# Reshaping a minibinder against a Flavobacteriales HPt domain

The starting design was an 88-residue helical minibinder, modelled against an HPt domain-containing protein from Flavobacteriales. Every structure and outcome here came from computation, and none was measured at the bench.

Target: MDRHYDLTYLNQVFHGNESMVQEIVKLFLSQGPQFGQDMNACVRQSRWSDLHPLAHKLKSSVNMLGMAGLVPLVLDIERISKFEEEPSRLPELVSSLTADMEVACKALSQDLSEAMAGRTLPSNGLRRA

Starting design: DEEEIDSYEAYLIIEAMLKYLRKGKSFDQEELEKIFENLLERFEGNKDLVEKAINVLNEIKKAKTSGDEKAAKELESKLEELIEEFRD

Predicted complex (target, then binder):
Amino acid sequence: MDRHYDLTYLNQVFHGNESMVQEIVKLFLSQGPQFGQDMNACVRQSRWSDLHPLAHKLKSSVNMLGMAGLVPLVLDIERISKFEEEPSRLPELVSSLTADMEVACKALSQDLSEAMAGRTLPSNGLRRA
Amino acid sequence: DEEEIDSYEAYLIIEAMLKYLRKGKSFDQEELEKIFENLLERFEGNKDLVEKAINVLNEIKKAKTSGDEKAAKELESKLEELIEEFRD
């Protein structure tokens, strides 16, 4: 089964404090709509210099949460917005990123809800190849 | 901008730690030291801001340990203002 996230890094940072990892996940999930709105506004207004730092911030979050499926999109958006090479690709890339991020966040949100109800929040499983 | 996006990761971690403390929870000292070490190591481009946030978090812990709720709430507000610098 494909994994939408990997919390190995956060478990290392908080030394197995699952309650603290849950707080970070909850906070990230609450910020997602704002990222989507801000990135789409930059695209609508062709504000590439403002889009670049948003993509850069999201790259950190995606890496922190182990959302490997989002990495190629974030890297493309970051590079294209920084160098303005083929900026006509950015509307589709941002649309794809927001759609894929919504799927990953839904999966993480469902697992978080189950963990808050007393089940275990999955921390990893893909690194065991 | 030359600065890495590590500041947003720091924002998420520090904001979550603040929310954790506001719920009446606590960190033991060993746990806190490991978290701070990771933050300082990973946020090379903005160590001054990370250090300020760490100091406020320590002051919050001290205030809560001593039962000074008024001081804790003032420090929590100070941390919230500082955290906005990580977002921008």
């Amino acid at each position: 089964m494909d994994r939408h996230y990997d919390l190995t890094y956060l478990n290392q940072v908080f030394h197995g404090n699952e309650s603290m990892v849950q707080e970070i996940v909850k906070l990230f999930l609450s910020q997602g709509p704002q990222f989507g709105q801000d990135m789409n506004a930059c695209v609508r207004q062709s504000r590439w210099s403002d889009l670049h730092p948003l993509a850069h911030k999201l790259k950190s979050s995606v890496n922190m949460l182990g959302m490997a499926g989002l990495v190629p999109l974030v890297l493309d958006i970051e590079r294209i917005s920084k160098f303005e090479e083929e900026p006509s690709r950015l509307p589709e890339l941002v649309s794809s990123l927001t759609a894929d991020m919504e799927v990953a966040c839904k999966a993480l949100s469902q697992d978080l809800s189950e963990a808050m109800a007393g089940r275990t929040l999955p921390s990893n499983g893909l690194r065991r190849a | 901008d030359e600065e890495e996006i590590d500041s947003y990761e720091a924002y998420l971690i520090i904001e979550a730690m603040l929310k954790y403390l506001r719920k009446g929870k606590s960190f033991d000292q060993e746990e806190l030291e490991k978290i701070f070490e990771n933050l300082l190591e990973r946020f090379e481009g903005n160590k001054d801001l990370v250090e300020k946030a760490i100091n406020v978090l320590n002051e919050i812990k001290k205030a809560k340990t001593s039962g000074d709720e008024k001081a804790a709430k003032e420090l929590e507000s100070k941390l919230e203002e500082l955290i906005e610098e990580f977002r921008d």

The binder's first helix lay across a largely helical face of the target. At one end, binder Y8 rested against target F35 and K57. In the middle, binder L12, I13, A16 and M17 covered a hydrophobic patch formed by target F14, M20, I24, L27 and M64. Farther along, binder Y20 hydrogen-bonded to target N17, and binder K23 formed a salt bridge with target E23. The second helix ran past target Y9, F14, H15 and N17.

Each new design was made from the incumbent, the best design up to that point, and compared with it. Swaps always refer to binder residues.

## The middle of the first helix

The first design carried A16L, and its predicted binding was far weaker. The alanine had nestled against target E23 and I24, whereas the leucine design found no reliable placement on the target. Alanine's lone methyl group lets helices approach closely, so a plausible inference is that leucine needed more room than the site offered.

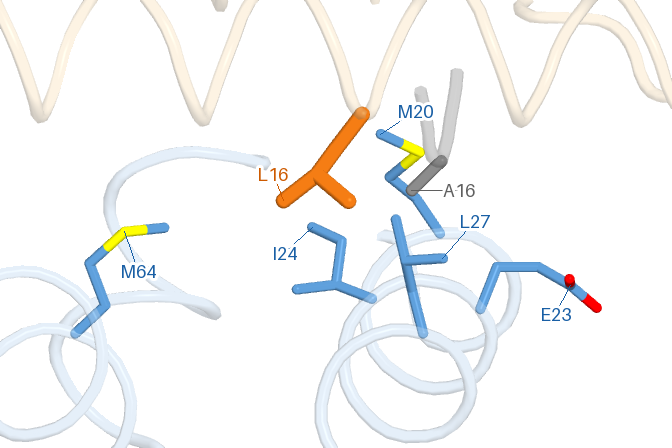
A16L near target M20, E23, I24, L27 and M64, with the old side chain in gray, the new one in orange and target residues in blue. Here and below, any dashes link polar atoms that lie close in one sampled model; the discussion ignores those that don't recur across predictions.

A design combining Y11F, E15D and A16M underperformed badly in silico. Without its hydroxyl, residue 11 lost the hydrogen bond to target Q31, and the shorter aspartate at 15 only grazed target L27. The methionine kept alanine's partners and also reached target F14. Crowding at 16 may have been involved again, but the swaps could not be judged separately.

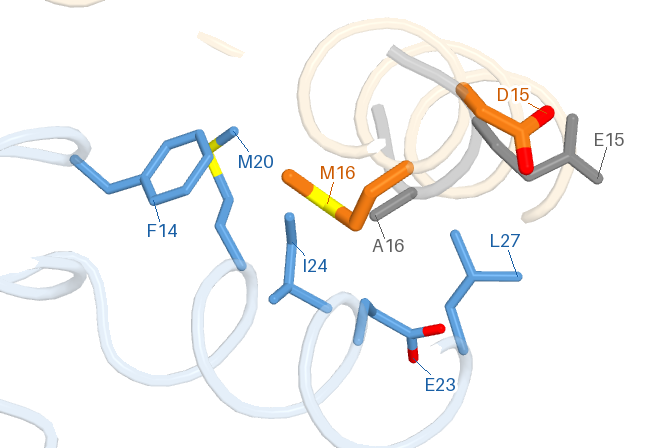
A16M and E15D beside target F14, M20, E23, I24 and L27.

With E15D, M17F and K34Y, the next design ranked worse. The aspartate still lay against target L27, the phenylalanine added target F14 to the existing contact with target M20, and the tyrosine met target H15 as the lysine had. These contacts did not explain the decline, and the starting design remained the incumbent.

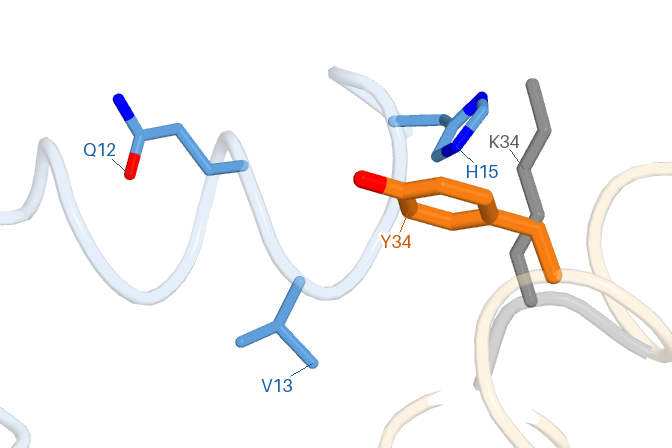
K34Y near target Q12, V13 and H15.

## The rim of the interface

Y8W made the modelled interaction stronger. Tryptophan retained the tyrosine's contacts with target F35 and K57, extended to target Q31 and hydrogen-bonded to target S61. An indole offers a broad ring face together with an NH donor, which probably suited this mix of nonpolar and polar neighbours. The design became the incumbent.

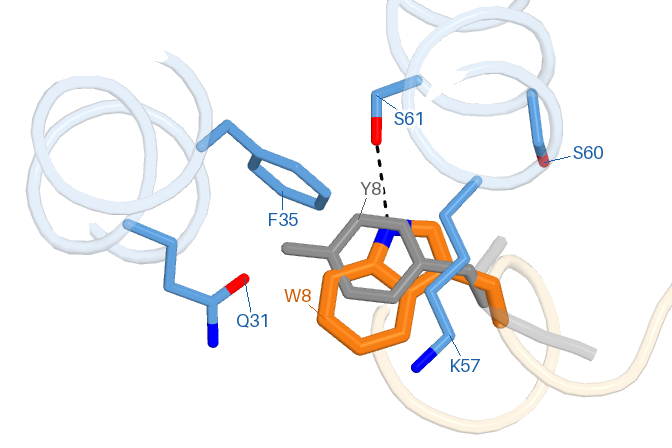
Y8W among target Q31, F35, K57, S60 and S61.

The design with K34F was predicted to bind better, and the swap was carried forward. Both side chains lay against target H15, but a flat ring may cover a histidine better than a flexible, charged lysine does. On the first helix, binder L12 gained target I24 and binder I13 gained target V13. The earlier tyrosine at 34 had come with other swaps, so it was no clean test of a ring here.

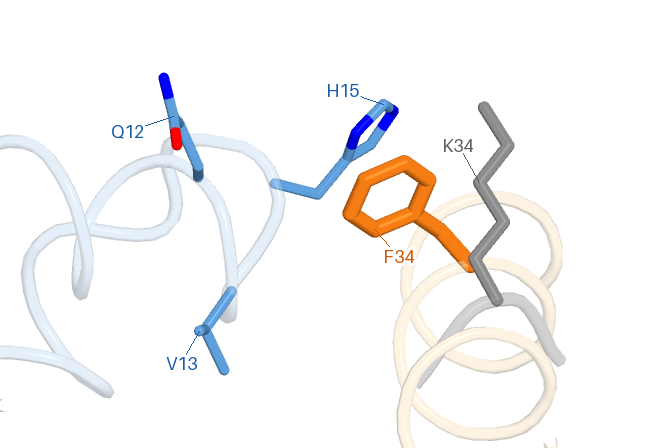
K34F alongside target Q12, V13 and H15.

F27L left predicted binding about the same. Leucine took over the phenylalanine's contact with target M20, suggesting that this loop position did not need an aromatic ring. Binder I35 picked up target M20 as binder M17 let go of it, and binder Y20 settled against target N17. The incumbent stayed.

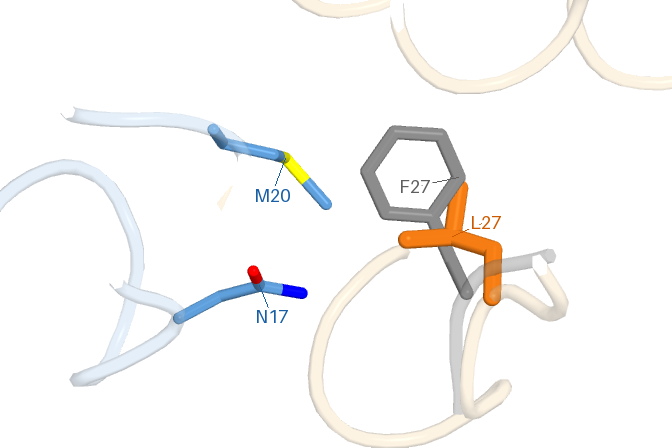
F27L near target N17 and M20.

R87A, on the fourth helix, also ranked about level and was not kept. In the incumbent the arginine scarcely reached target K57, while the alanine made a backbone hydrogen bond to it, as the arginine had in the starting design. A bond made through the backbone needs no particular side chain, which may explain the indifference.

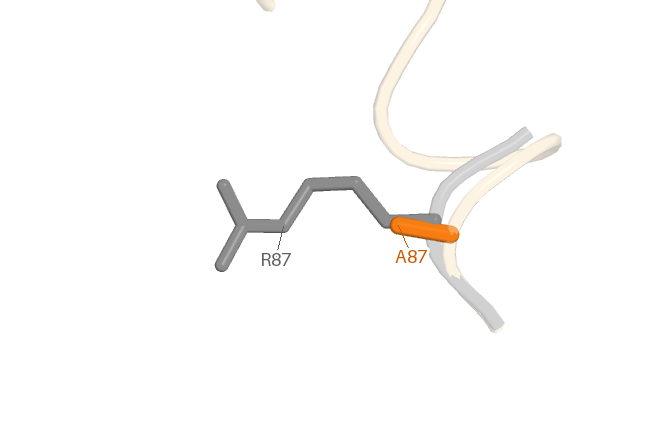
R87A, with no target residue near enough to be drawn.

## Across the first and second helices

Together, L12N, F27L and N38H outperformed the incumbent in silico, and all were carried forward. Asparagine preserved the leucine's contacts with target I24, L27 and M64 and added a hydrogen bond to target Q31, so an amide apparently fitted where the hydrophobic patch met a polar edge. Residue 38 had made no lasting contact, but as histidine it hydrogen-bonded to target Y9 and leaned on target V13, while binder R42 lost its hold on that tyrosine. Residue 27 stayed on target M20. Because F27L alone had been neutral, the other swaps were the likelier contributors, although neither was tested singly.

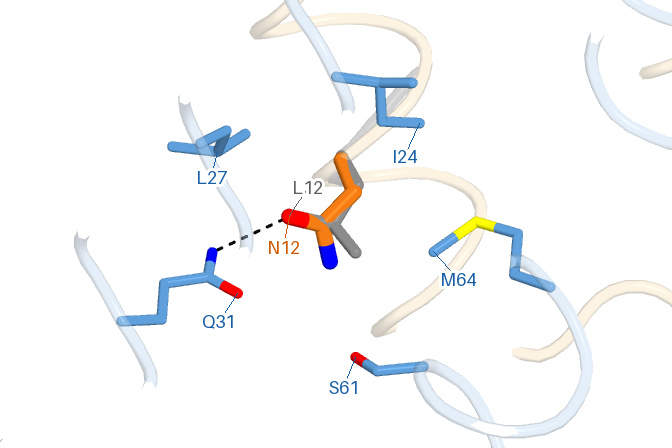
L12N among target I24, L27, Q31, S61 and M64.

For K19R, K23G and F34K, predicted binding was roughly unchanged, and the incumbent held. Arginine lay along target E23 and L27, which the lysine had only brushed. Glycine gave up the salt bridge to target E23 but also removed a positive charge near target K26. The restored lysine at 34 still met target H15, though binder N12 and I13 lost some packing. Gains and losses may have cancelled, so the tie did not show that each swap was harmless.

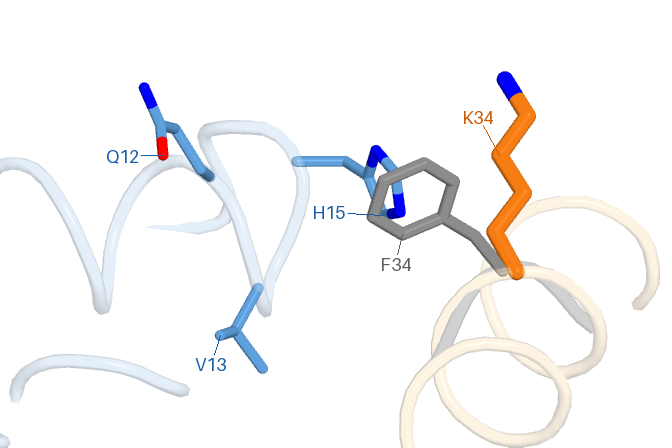
F34K next to target Q12, V13 and H15.

E31D made no appreciable difference to the ranking and was set aside. Glutamate had touched and hydrogen-bonded to target N17, and the shorter aspartate did the same with target H15. This target loop seemed able to offer a carboxylate either partner.

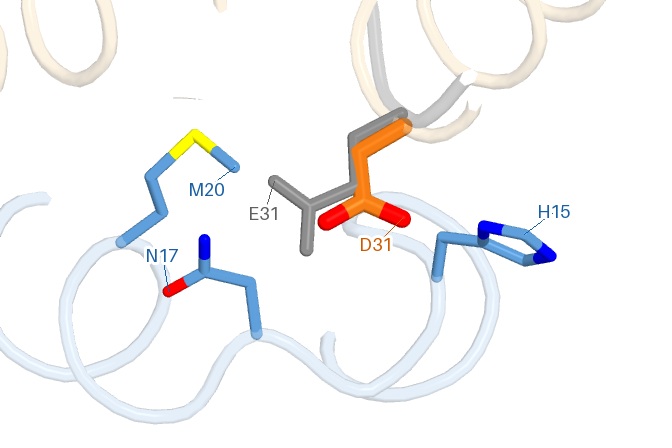
E31D near target H15, N17 and M20.

Predicted binding was stronger with A10V, K19R and L40E, which gave a new incumbent. Residues 10 and 40 made no persistent target contact before or after, and residue 19 remained at the fringe of target E23 and L27. Binder E31 even lost its packing against target N17, though it kept the hydrogen bond. The contacts did not account for the gain, and no single swap could be credited.

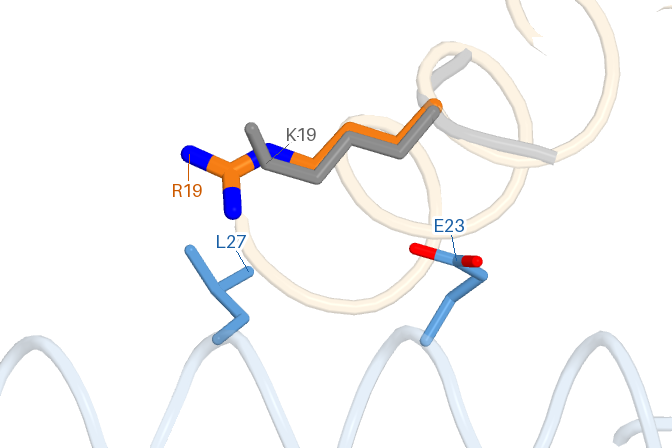
K19R beside target E23 and L27.

## Facing the target's hydrophobic patch

The combination N12G, A16Y and H38Y ranked far worse, and no dependable bound arrangement emerged. Glycine, which also tends to destabilize helices, removed the side chain that had met target I24, L27 and Q31. Tyrosines replaced the small alanine facing target E23 and I24 and the histidine bonded to target Y9. Bulk at 16 was a reasonable suspect given the leucine result, but any of these swaps could have contributed.

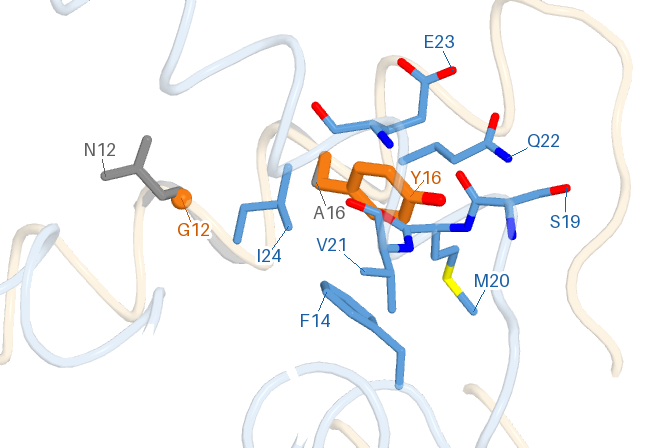
A16Y and N12G laid onto the earlier design's pose, near target F14, M20, E23 and I24.

A16V alone was predicted to bind worse. Valine reached target F14 and M20 as well as alanine's partners, target E23 and I24. Around it, however, binder N12 lost its packing on target I24, binder Y20 on target N17 and binder K23 on target E23. Even this modest enlargement may have wedged the helices apart, and valine is also less comfortable in a helix than alanine. More contacts at one residue did not make a better interface.

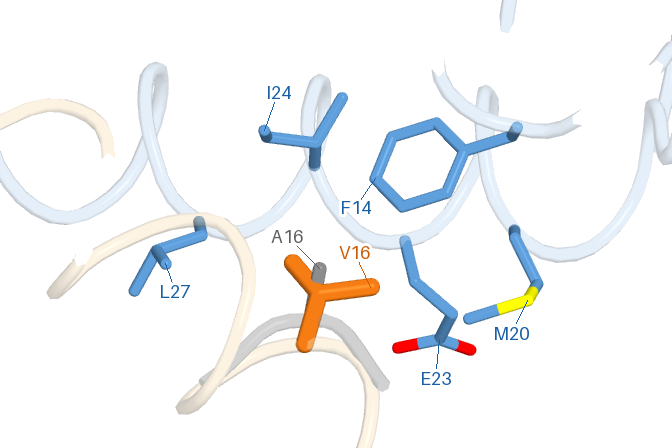
A16V against target F14, M20, E23, I24 and L27.

The modelled interaction got weaker with I5K, E15L and F34L. Residue 5, by now marginal, went from grazing target Y9 to grazing target H56. The leucines at 15 and 34 kept their predecessors' partners, target L27 and H15 respectively. Binder W8 and R19 gained packing, but binder N12 slipped off target I24 and L27, and binder I13 off target V13. Those same losses had appeared in the design containing F34K, hinting that the phenylalanine helped seat the first helix, though other swaps were present both times.

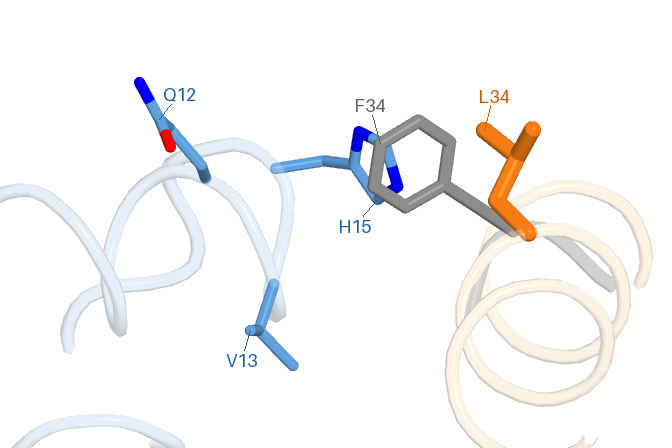
F34L near target Q12, V13 and H15.

A design with I5L, E15D and I35E was predicted to bind much worse. Residue 5 still hardly touched target Y9, and residue 15 stayed on target L27. Isoleucine 35 had rested on target F14 and M20, whereas glutamate kept only the phenylalanine, and binder E9 lost its hydrogen bond to target Y9. A charge against a nonpolar surface is costly to strip of water, which made I35E a likely cause. Yet every design containing E15D had also declined, so the cause remained uncertain.

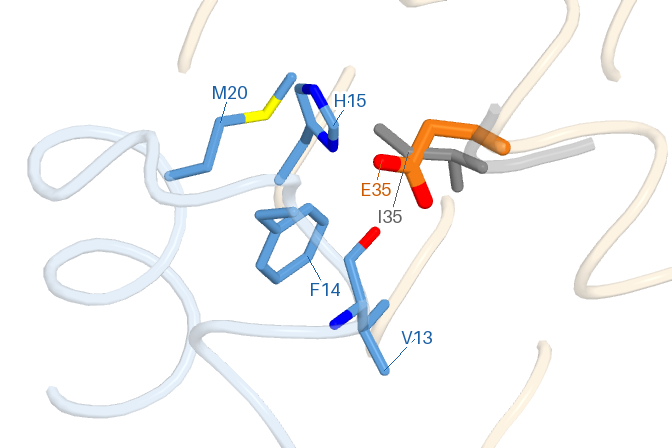
I35E beside target V13, F14, H15 and M20.

## Around target N17 and Q31

E31F underperformed in silico. The ring packed against target F14, H15 and M20 but could not replace glutamate's hydrogen bond to target N17, and binder Y20 lost its own bond to that asparagine too. Since aspartate had been tolerated, the position appeared to favor a hydrogen bond to this loop over added hydrophobic surface.

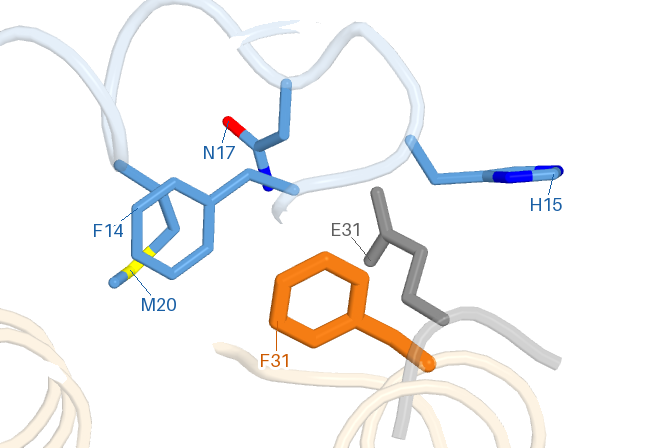
E31F among target F14, H15, N17 and M20.

With W8Y, Y20V and I35V, predicted binding was weaker. Tyrosine at 8 kept target F35 and K57 and hydrogen-bonded to target Q31, but lost the bond to target S61. Valine at 20 touched target S19, M20 and E23 without being able to bond to target N17. Valine at 35 kept target F14 and traded target M20 for V13. Undoing the favorable Y8W swap probably contributed, though the smaller side chains at 20 and 35 may have as well.

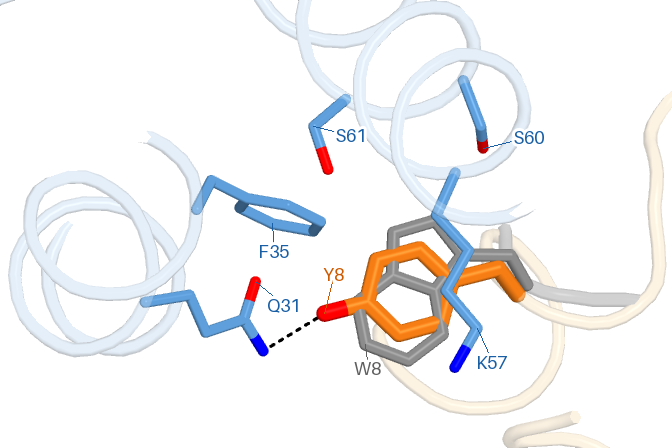
W8Y among target Q31, F35, K57, S60 and S61.

## The resulting design

The best design overall carried Y8W, A10V, L12N, K19R, F27L, K34F, N38H and L40E. It ranked far better than the starting design, and its interface was predicted with confidence.

Final design: DEEEIDSWEVYNIIEAMLRYLRKGKSLDQEELEFIFEHLEERFEGNKDLVEKAINVLNEIKKAKTSGDEKAAKELESKLEELIEEFRD

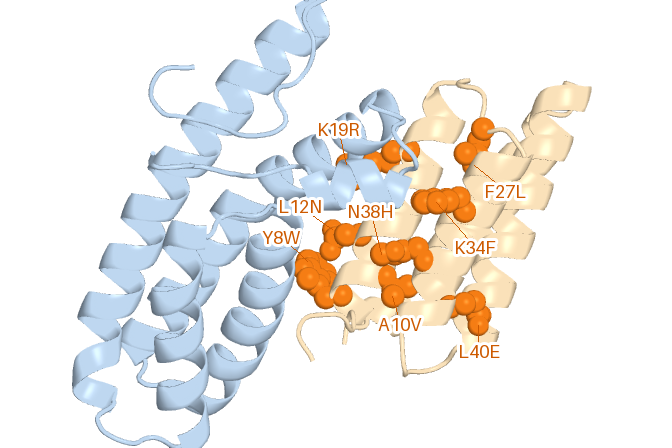
The whole final complex, with the target in pale blue, the binder in pale orange and the side chains that differ from the start as orange spheres.

## What this target wants from a binder

The predictions favored a first helix lying close against the target, with alanine at binder position 16 opposite target E23 and I24. Single swaps also supported tryptophan at 8, packing on target F35 and K57 and bonding to target S61, and phenylalanine at 34 against target H15. Position 31 did best with a carboxylate able to bond to target N17 or H15, while 27 accepted either leucine or phenylalanine against target M20.

With less direct evidence, the predictions favored asparagine at 12 for target Q31, histidine at 38 for target Y9, tyrosine at 20 for target N17 and isoleucine at 35 over target F14 and M20. Binder E9 and I13, never varied, also held target Y9 and F14 respectively.

The clearest things to avoid were a larger side chain at 16 and a hydrophobic ring at 31. A charge at 35 and aspartate at 15 were also suspect, though seen only in combinations. Added bulk was favored at the rim, at 8 and 34, while at the center the predictions preferred a small residue that let its neighbours reach the target.